# A nanobody on the helical face of a phasin

A glutamate, flanked by a glutamine and a methionine on neighbouring helical turns, marked the binding site on this phasin protein from Rhodobacterales. The starting nanobody hydrogen-bonded to it through CDR2, while CDR3 lay along a stretch rich in methionine and alanine. All structures and effects described here were predicted by computation and judged at the interface, not measured.

Target sequence: MTKSKGKQPEIDFAVPLGAAAAIAINPIAAKACVDLMSESARFMAERLQRDMELQMEMLACKNPAALLDVQSRFVKETMAHYTDEASRYMQMVFDASNDIAEDAKTGHSRGYDDVPL

Starting nanobody: EVQLLESGGGEVQPGGSLRLSCAASGFTFSAAAMSWYRQAPGKQREWVSTILTYGRTIYAESVKGRFTISRDNAKNTLYLQMSSLRAEDTAVYYCAALGVSVDPDSPFEIIIFSYWGQGTLVTVKP

Backbone model:
Amino acid sequence: MTKSKGKQPEIDFAVPLGAAAAIAINPIAAKACVDLMSESARFMAERLQRDMELQMEMLACKNPAALLDVQSRFVKETMAHYTDEASRYMQMVFDASNDIAEDAKTGHSRGYDDVPL
Amino acid sequence: EVQLLESGGGEVQPGGSLRLSCAASGFTFSAAAMSWYRQAPGKQREWVSTILTYGRTIYAESVKGRFTISRDNAKNTLYLQMSSLRAEDTAVYYCAALGVSVDPDSPFEIIIFSYWGQGTLVTVKP
Repeated sequence: MTKSKGKQPEIDFAVPLGAAAAIAINPIAAKACVDLMSESARFMAERLQRDMELQMEMLACKNPAALLDVQSRFVKETMAHYTDEASRYMQMVFDASNDIAEDAKTGHSRGYDDVPL
Repeated sequence: EVQLLESGGGEVQPGGSLRLSCAASGFTFSAAAMSWYRQAPGKQREWVSTILTYGRTIYAESVKGRFTISRDNAKNTLYLQMSSLRAEDTAVYYCAALGVSVDPDSPFEIIIFSYWGQGTLVTVKP
């Protein structure tokens, strides 16, 4: 997927049509969408790495107590990791909403700033 | 280009010590789980030890207490300190990297990478 102007890419079924239209005509919203997608890819790569490393630790276990310890630590770390990422996403959405709201006020008062994407 | 270059192999007497090094380049070293494997003549390649991205170490039972794996992310270097060497430790030792990252040329794409070195020979002789 490349950064592109205007039209939606070939994978579009998960995005509501109204949100897609707002993204297409507002460069601040478009940047926010790209940033969220990039963060999603980074988080997924981190999750896959940690899941792979869990498998390595489990294969090295010799007894059920060690296996339960590895799994318990993984569950706690995974819950913390998702919680931290949810907070990161919420902050990104909050910042983007403020930027969009401020641009709407500035654009409304200036009136004529129509930049195609 | 990705490179894993092992060094530090050689001949040693039983009970002796050696330190293997693996210099890495061409990928993000800190994002990879790093491992040592070995292959004795006529035998299958055997896992020796792994150090995870967060520093946790795991060892094959045959080397626990004798071998220590470590990494220096600032120098992109993996180490294996071998002590109390035995004849059965004679093998070619390989450095390996396994990781998941975002493609630097396409930040929406995830890649899984696996790289191997050429090996360094360790011989334990009487």

Residues are numbered sequentially along each chain, not by an antibody scheme. Each round made substitutions in the nanobody that stood as the running best.

## CDR2 beside the central glutamate

Round 1 made Y54->H in CDR2, where the tyrosine only grazed that glutamate, the target's E53. The substitution was predicted to stabilize the complex and entered the running best. Histidine formed a hydrogen bond to E53, a likely source of the gain, and binder R56 came to rest against target R73.

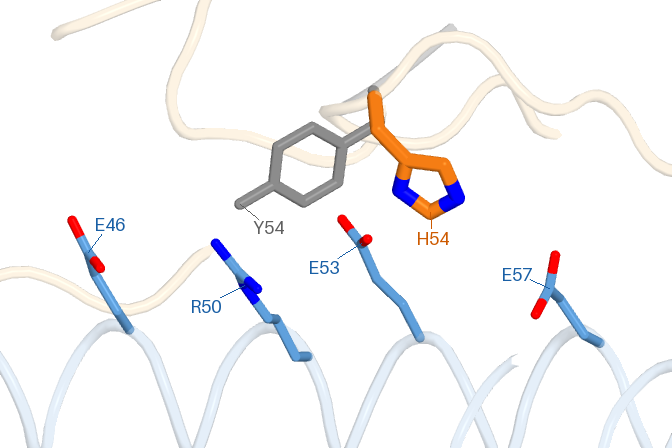
Y54->H near target E46, R50, E53 and E57, with the old side chain gray, the new one orange and target residues blue. Dashes in these pictures mark polar contacts in a single prediction; only those that persist from model to model count as bonds in the text.

## The nonpolar flanks

Round 2 combined I58->S + F108->L. In CDR2, I58 had lain against target M56 and A60, while F108 in CDR3 covered target V34, M37 and S38. The pair was predicted to destabilize the complex greatly and was dropped. No reliable pose emerged. Loss of nonpolar surface was a plausible cause, but the round could not separate the substitutions.

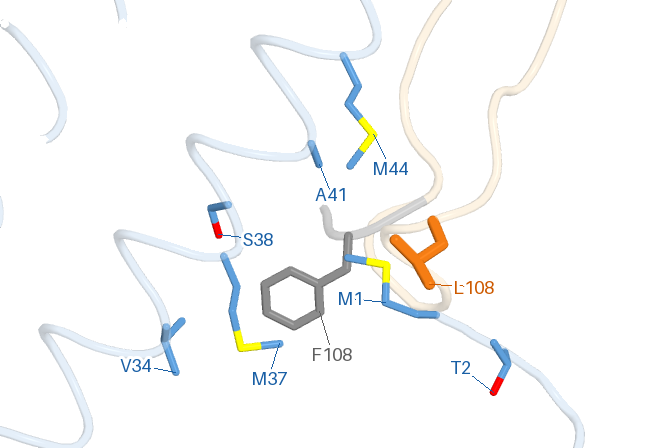
F108->L near target V34, M37 and S38, with the variant laid onto the earlier pose.

Round 3 tried I58->L alone, again over target M56 and A60. Predicted stability hardly moved, and isoleucine stayed. Leucine held those contacts and reached target E57, while binder I110 met target L48. The patch apparently accepted either shape of a medium-sized hydrocarbon side chain.

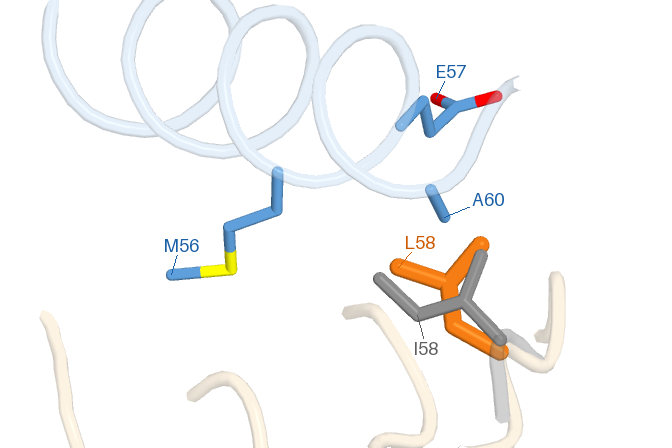
I58->L beside target M56, E57 and A60.

In round 4, E109->I replaced a CDR3 glutamate that had no lasting contact with the target. The complex was predicted to be about as stable as before, and the change was not kept. Isoleucine found no partner either, which probably explained why removing the charge mattered so little.

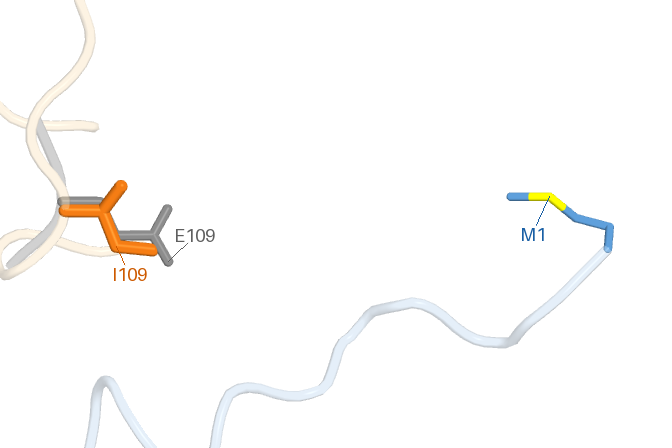
E109->I, shown with target M1.

Round 5 paired V102->W + P107->L in CDR3. The valine had nestled against target A41 and R42, and the proline had skimmed target S38 and A41. A large destabilization was predicted, so both were discarded. The variant could not be placed with confidence. Tryptophan may have crowded the helix, or losing proline may have loosened the loop.

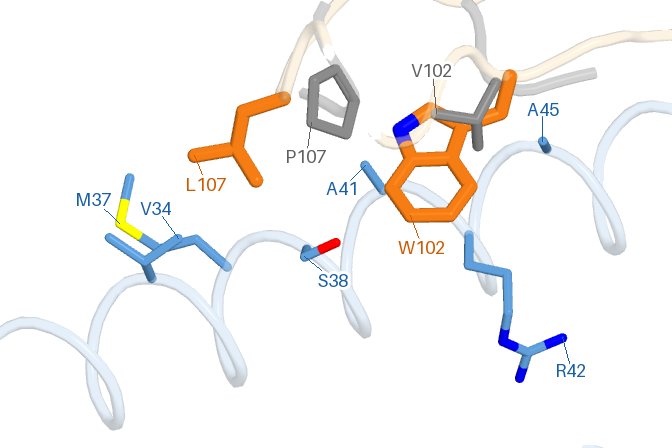
V102->W + P107->L near target S38, A41, R42 and A45.

Round 6 made S101->Y + F108->W in the same loop, where S101 had brushed target A45 and F108 had covered target V34, M37 and S38. Together they were predicted to destabilize the complex severely, and the running best stood. With no dependable pose, the cause remained uncertain, though either larger side chain might have lacked room.

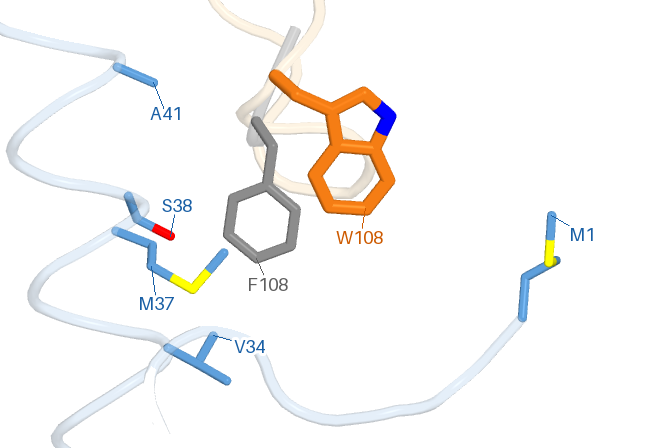
F108->W beside target V34, M37, S38 and A41.

Round 7 introduced I58->Q at the CDR2 contact with target M56 and A60. This was predicted to destabilize the complex and was set aside. Glutamine traded the packing for a hydrogen bond to the backbone of M56, and the binder's framework residue E61 parted from target K62. The polar bond seemed a poor exchange for nonpolar contact.

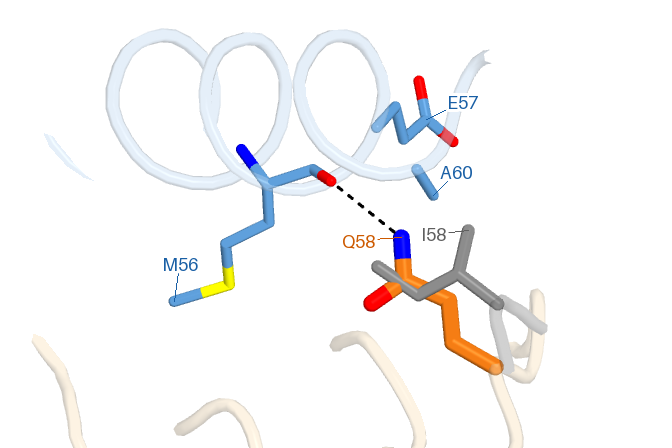
I58->Q beside target M56, E57 and A60.

## The polar centre and its surroundings

Round 8 made T53->H in CDR2. The threonine had touched target Q49 and E53, hydrogen-bonding to E53 through both side chain and backbone. Histidine was predicted to stabilize the complex and was carried forward. It preserved those interactions and added packing and a hydrogen bond with target E46, while binder A33 settled against E53. The ring apparently had the reach and the polar nitrogens to link glutamates two helical turns apart.

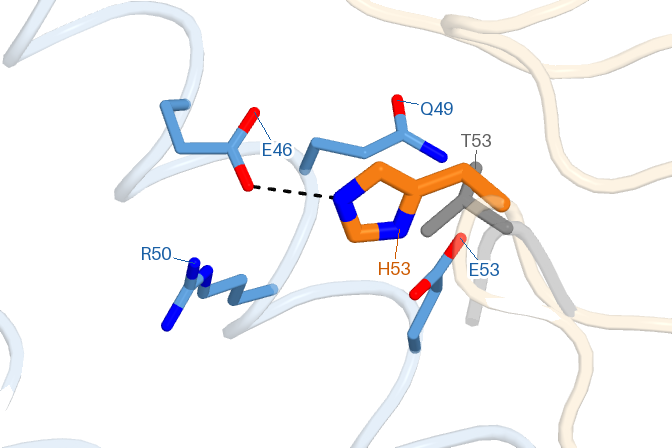
T53->H among target E46, Q49, R50 and E53.

Round 9 joined H54->L + I112->V, in CDR2 and CDR3 respectively. By then H54 no longer held a steady contact with the target, and I112 had none either. The prediction was a more stable complex, and both substitutions entered the running best. L54 lightly touched target E46 and R50, while V112 remained unengaged. These sparse contacts did not explain the gain, and neither substitution could be credited alone.

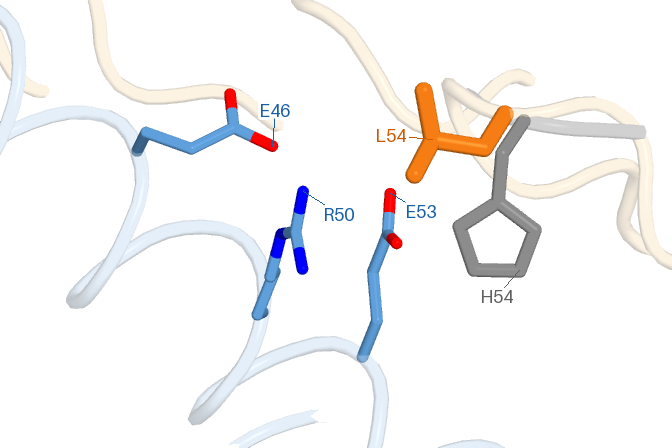
H54->L near target E46, R50 and E53.

In round 10, S101->N changed the CDR3 serine that brushed target A45. It left predicted stability essentially unchanged and was not retained. Asparagine made the same glancing contact, suggesting that a small polar residue contributed little here.

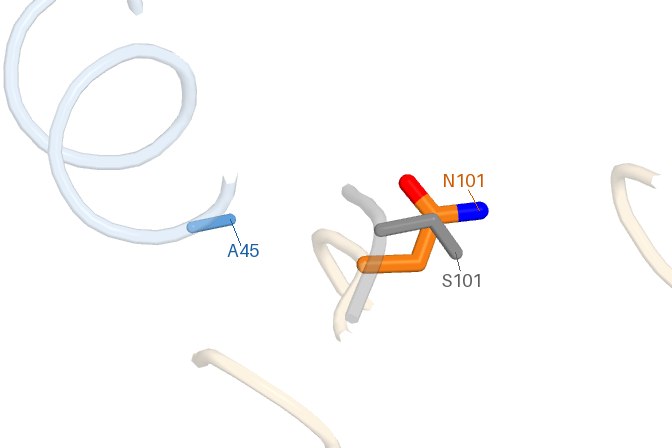
S101->N beside target A45, with the old binder laid onto the new pose.

Round 11 combined A33->I + I110->L. In CDR1, A33 had sat against target E53 and M56, and in CDR3, I110 had rested on target M44 and A45. The combination was predicted to destabilize the complex sharply and was rejected. Both new residues kept the old partners, and I33 also reached target Q49. Elsewhere, however, binder W47 lost its packing with target A60, as did binder L98 with M56 and binder V100 with Q49. Added bulk at 33 or altered branching at 110 may have shifted the binder enough to loosen its fit.

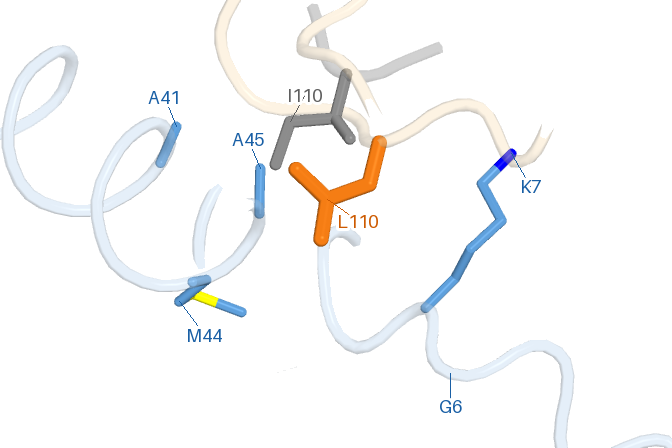
I110->L near target A41, M44 and A45, with the old binder laid onto the new pose.

## The charged edge

Round 12 made R56->N + G99->Q. The binder's R56, in CDR2, had formed salt bridges with target E57 and E77 while lying against the like-charged R73. G99, in CDR3, had only skirted target Q49 and M52. The pair was predicted to destabilize the complex and was not kept. N56 merely grazed E57 and R73, and Q99 grazed Q49. Binder A31 also lost its backbone hydrogen bond to Q49, and binder W47 left target A60. The missing salt bridges were a likely cause, although replacing glycine could also have strained CDR3.

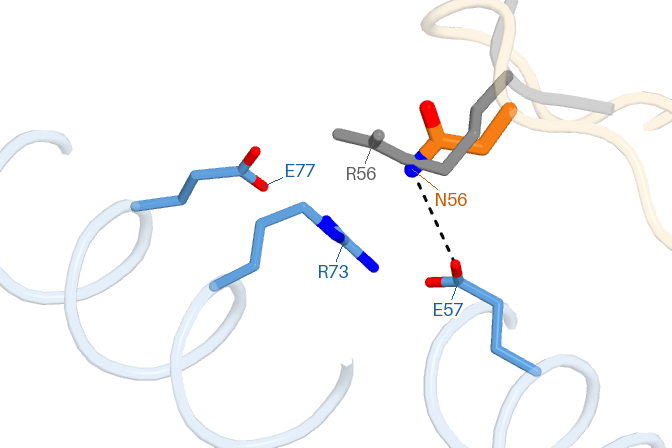
R56->N facing target E57, R73 and E77.

Round 13 changed that arginine alone, with R56->A at the contact with target E57, R73 and E77. Destabilization was again predicted, so arginine remained. Alanine made no persistent contact. Attraction to the glutamates appeared to outweigh the cost of placing a positive charge near R73.

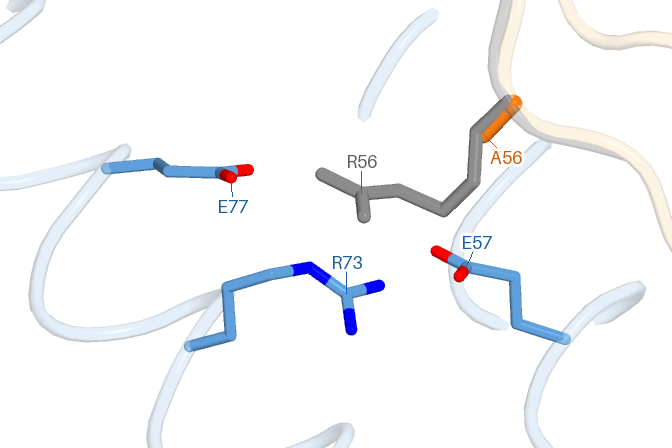
R56->A facing target E57, R73 and E77.

## Loop side chains along the helix

Round 14 tested P107->L by itself, at the CDR3 proline that skimmed target S38 and A41. It was predicted neither to stabilize nor to destabilize the complex appreciably, and proline stayed. Leucine made faint contact with target V34, S38 and A41, while binder V102 lost touch with target R42. This tolerance pointed to V102->W as the likelier problem in round 5, though the running best had since changed.

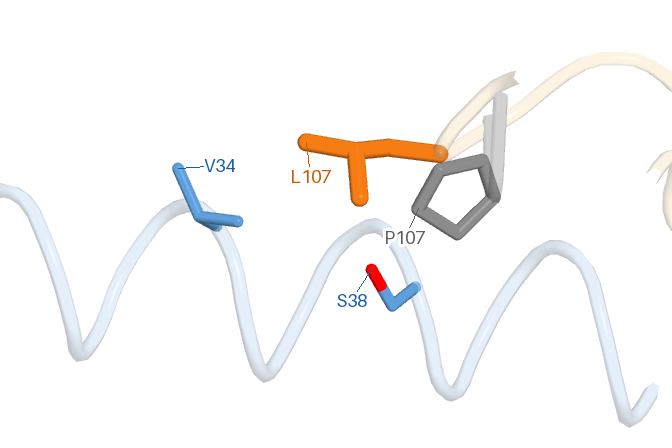
P107->L near target V34 and S38.

Round 15 made H53->Y in CDR2, replacing the histidine that lay against target Q49 and hydrogen-bonded to target E46 and E53. The complex was predicted to be far less stable, and histidine was retained. No trustworthy pose was obtained. Since threonine and histidine had both fitted, tyrosine was probably too long, or held its hydroxyl too far out to reproduce their bonds.

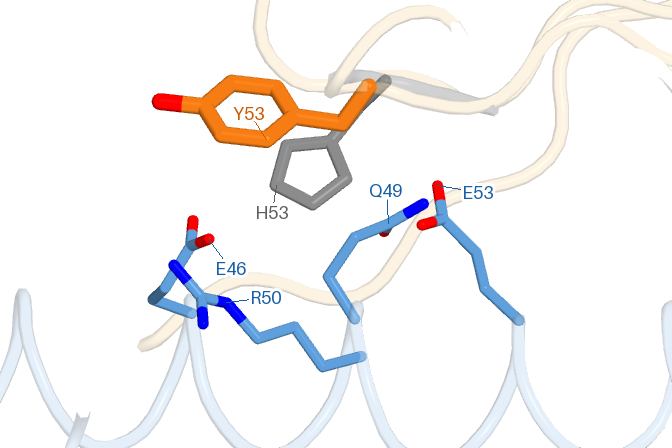
H53->Y among target E46, Q49, R50 and E53, with the variant laid onto the earlier pose.

Round 16 isolated F108->L, where the CDR3 ring covered target V34, M37 and S38. Predicted stability stayed about level, and phenylalanine was kept. Leucine gave up V34 but still met M37 and S38, so an aromatic ring seemed dispensable. By inference, I58->S had been the more damaging substitution in round 2, albeit in an earlier design.

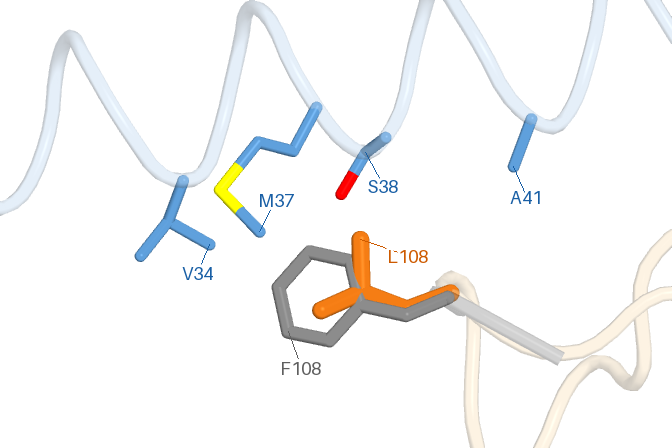
F108->L beside target V34, M37, S38 and A41.

Round 17 introduced V102->E at the CDR3 valine resting against target A41 and R42. It was predicted to destabilize the complex greatly and was discarded. The pose was too uncertain to show contacts. Although R42 offered an opposite charge, valine had probably used the arginine's hydrocarbon stem and the neighbouring alanine, a setting where a carboxylate would be costly to strip of water.

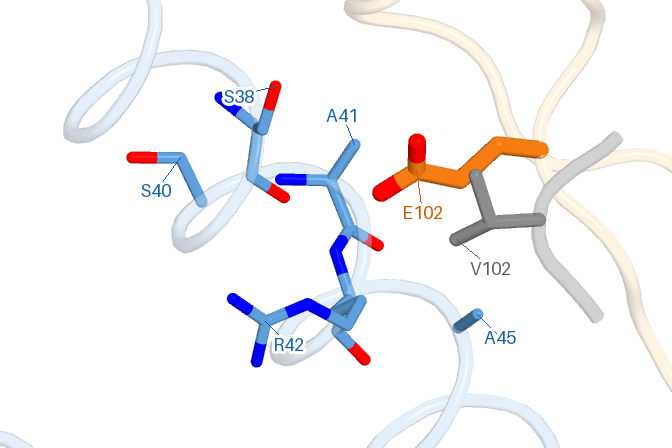
V102->E near target A41, R42 and A45, with the variant laid onto the earlier pose.

## The interface as a whole

The best design overall was the one from round 9, which differed from the start by T53->H + Y54->L + I112->V. Together these substitutions were predicted to stabilize the complex greatly, and the interface was modelled with confidence.

Final nanobody: EVQLLESGGGEVQPGGSLRLSCAASGFTFSAAAMSWYRQAPGKQREWVSTILHLGRTIYAESVKGRFTISRDNAKNTLYLQMSSLRAEDTAVYYCAALGVSVDPDSPFEIIVFSYWGQGTLVTVKP

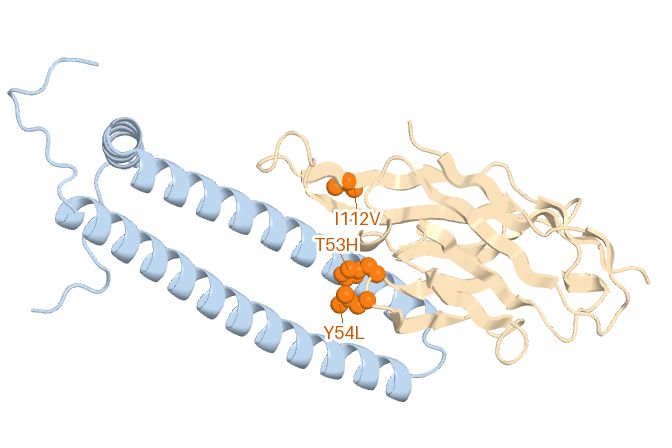
The whole final complex, with the target pale blue, the binder pale orange and the side chains that differ from the start as orange spheres.

At the target's acidic positions, the predictions favored hydrogen bonding and positive charge from CDR2: histidine at binder position 53 to span target E46 and E53, and arginine at 56 to pair with target E57 and E77. Binder L54 and V112 were favored as a pair, for reasons the contacts left unclear.

On the flanks, they favored nonpolar side chains of matching size: isoleucine or leucine at binder position 58 over target M56 and A60, valine at 102 against target A41 and R42, and phenylalanine or leucine at 108 over target M37. Binder L52, L98 and V100 also carried the modelled interface but were never varied.

The predictions argued against a polar residue at binder position 58, tyrosine at 53, removal of the arginine at 56, and glutamate or probably tryptophan at 102. They also disfavored S101->Y + F108->W and A33->I + I110->L as pairs. Overall, they favored a binder that met the target's glutamates with well-placed polar partners and covered the nonpolar helix surface without added bulk.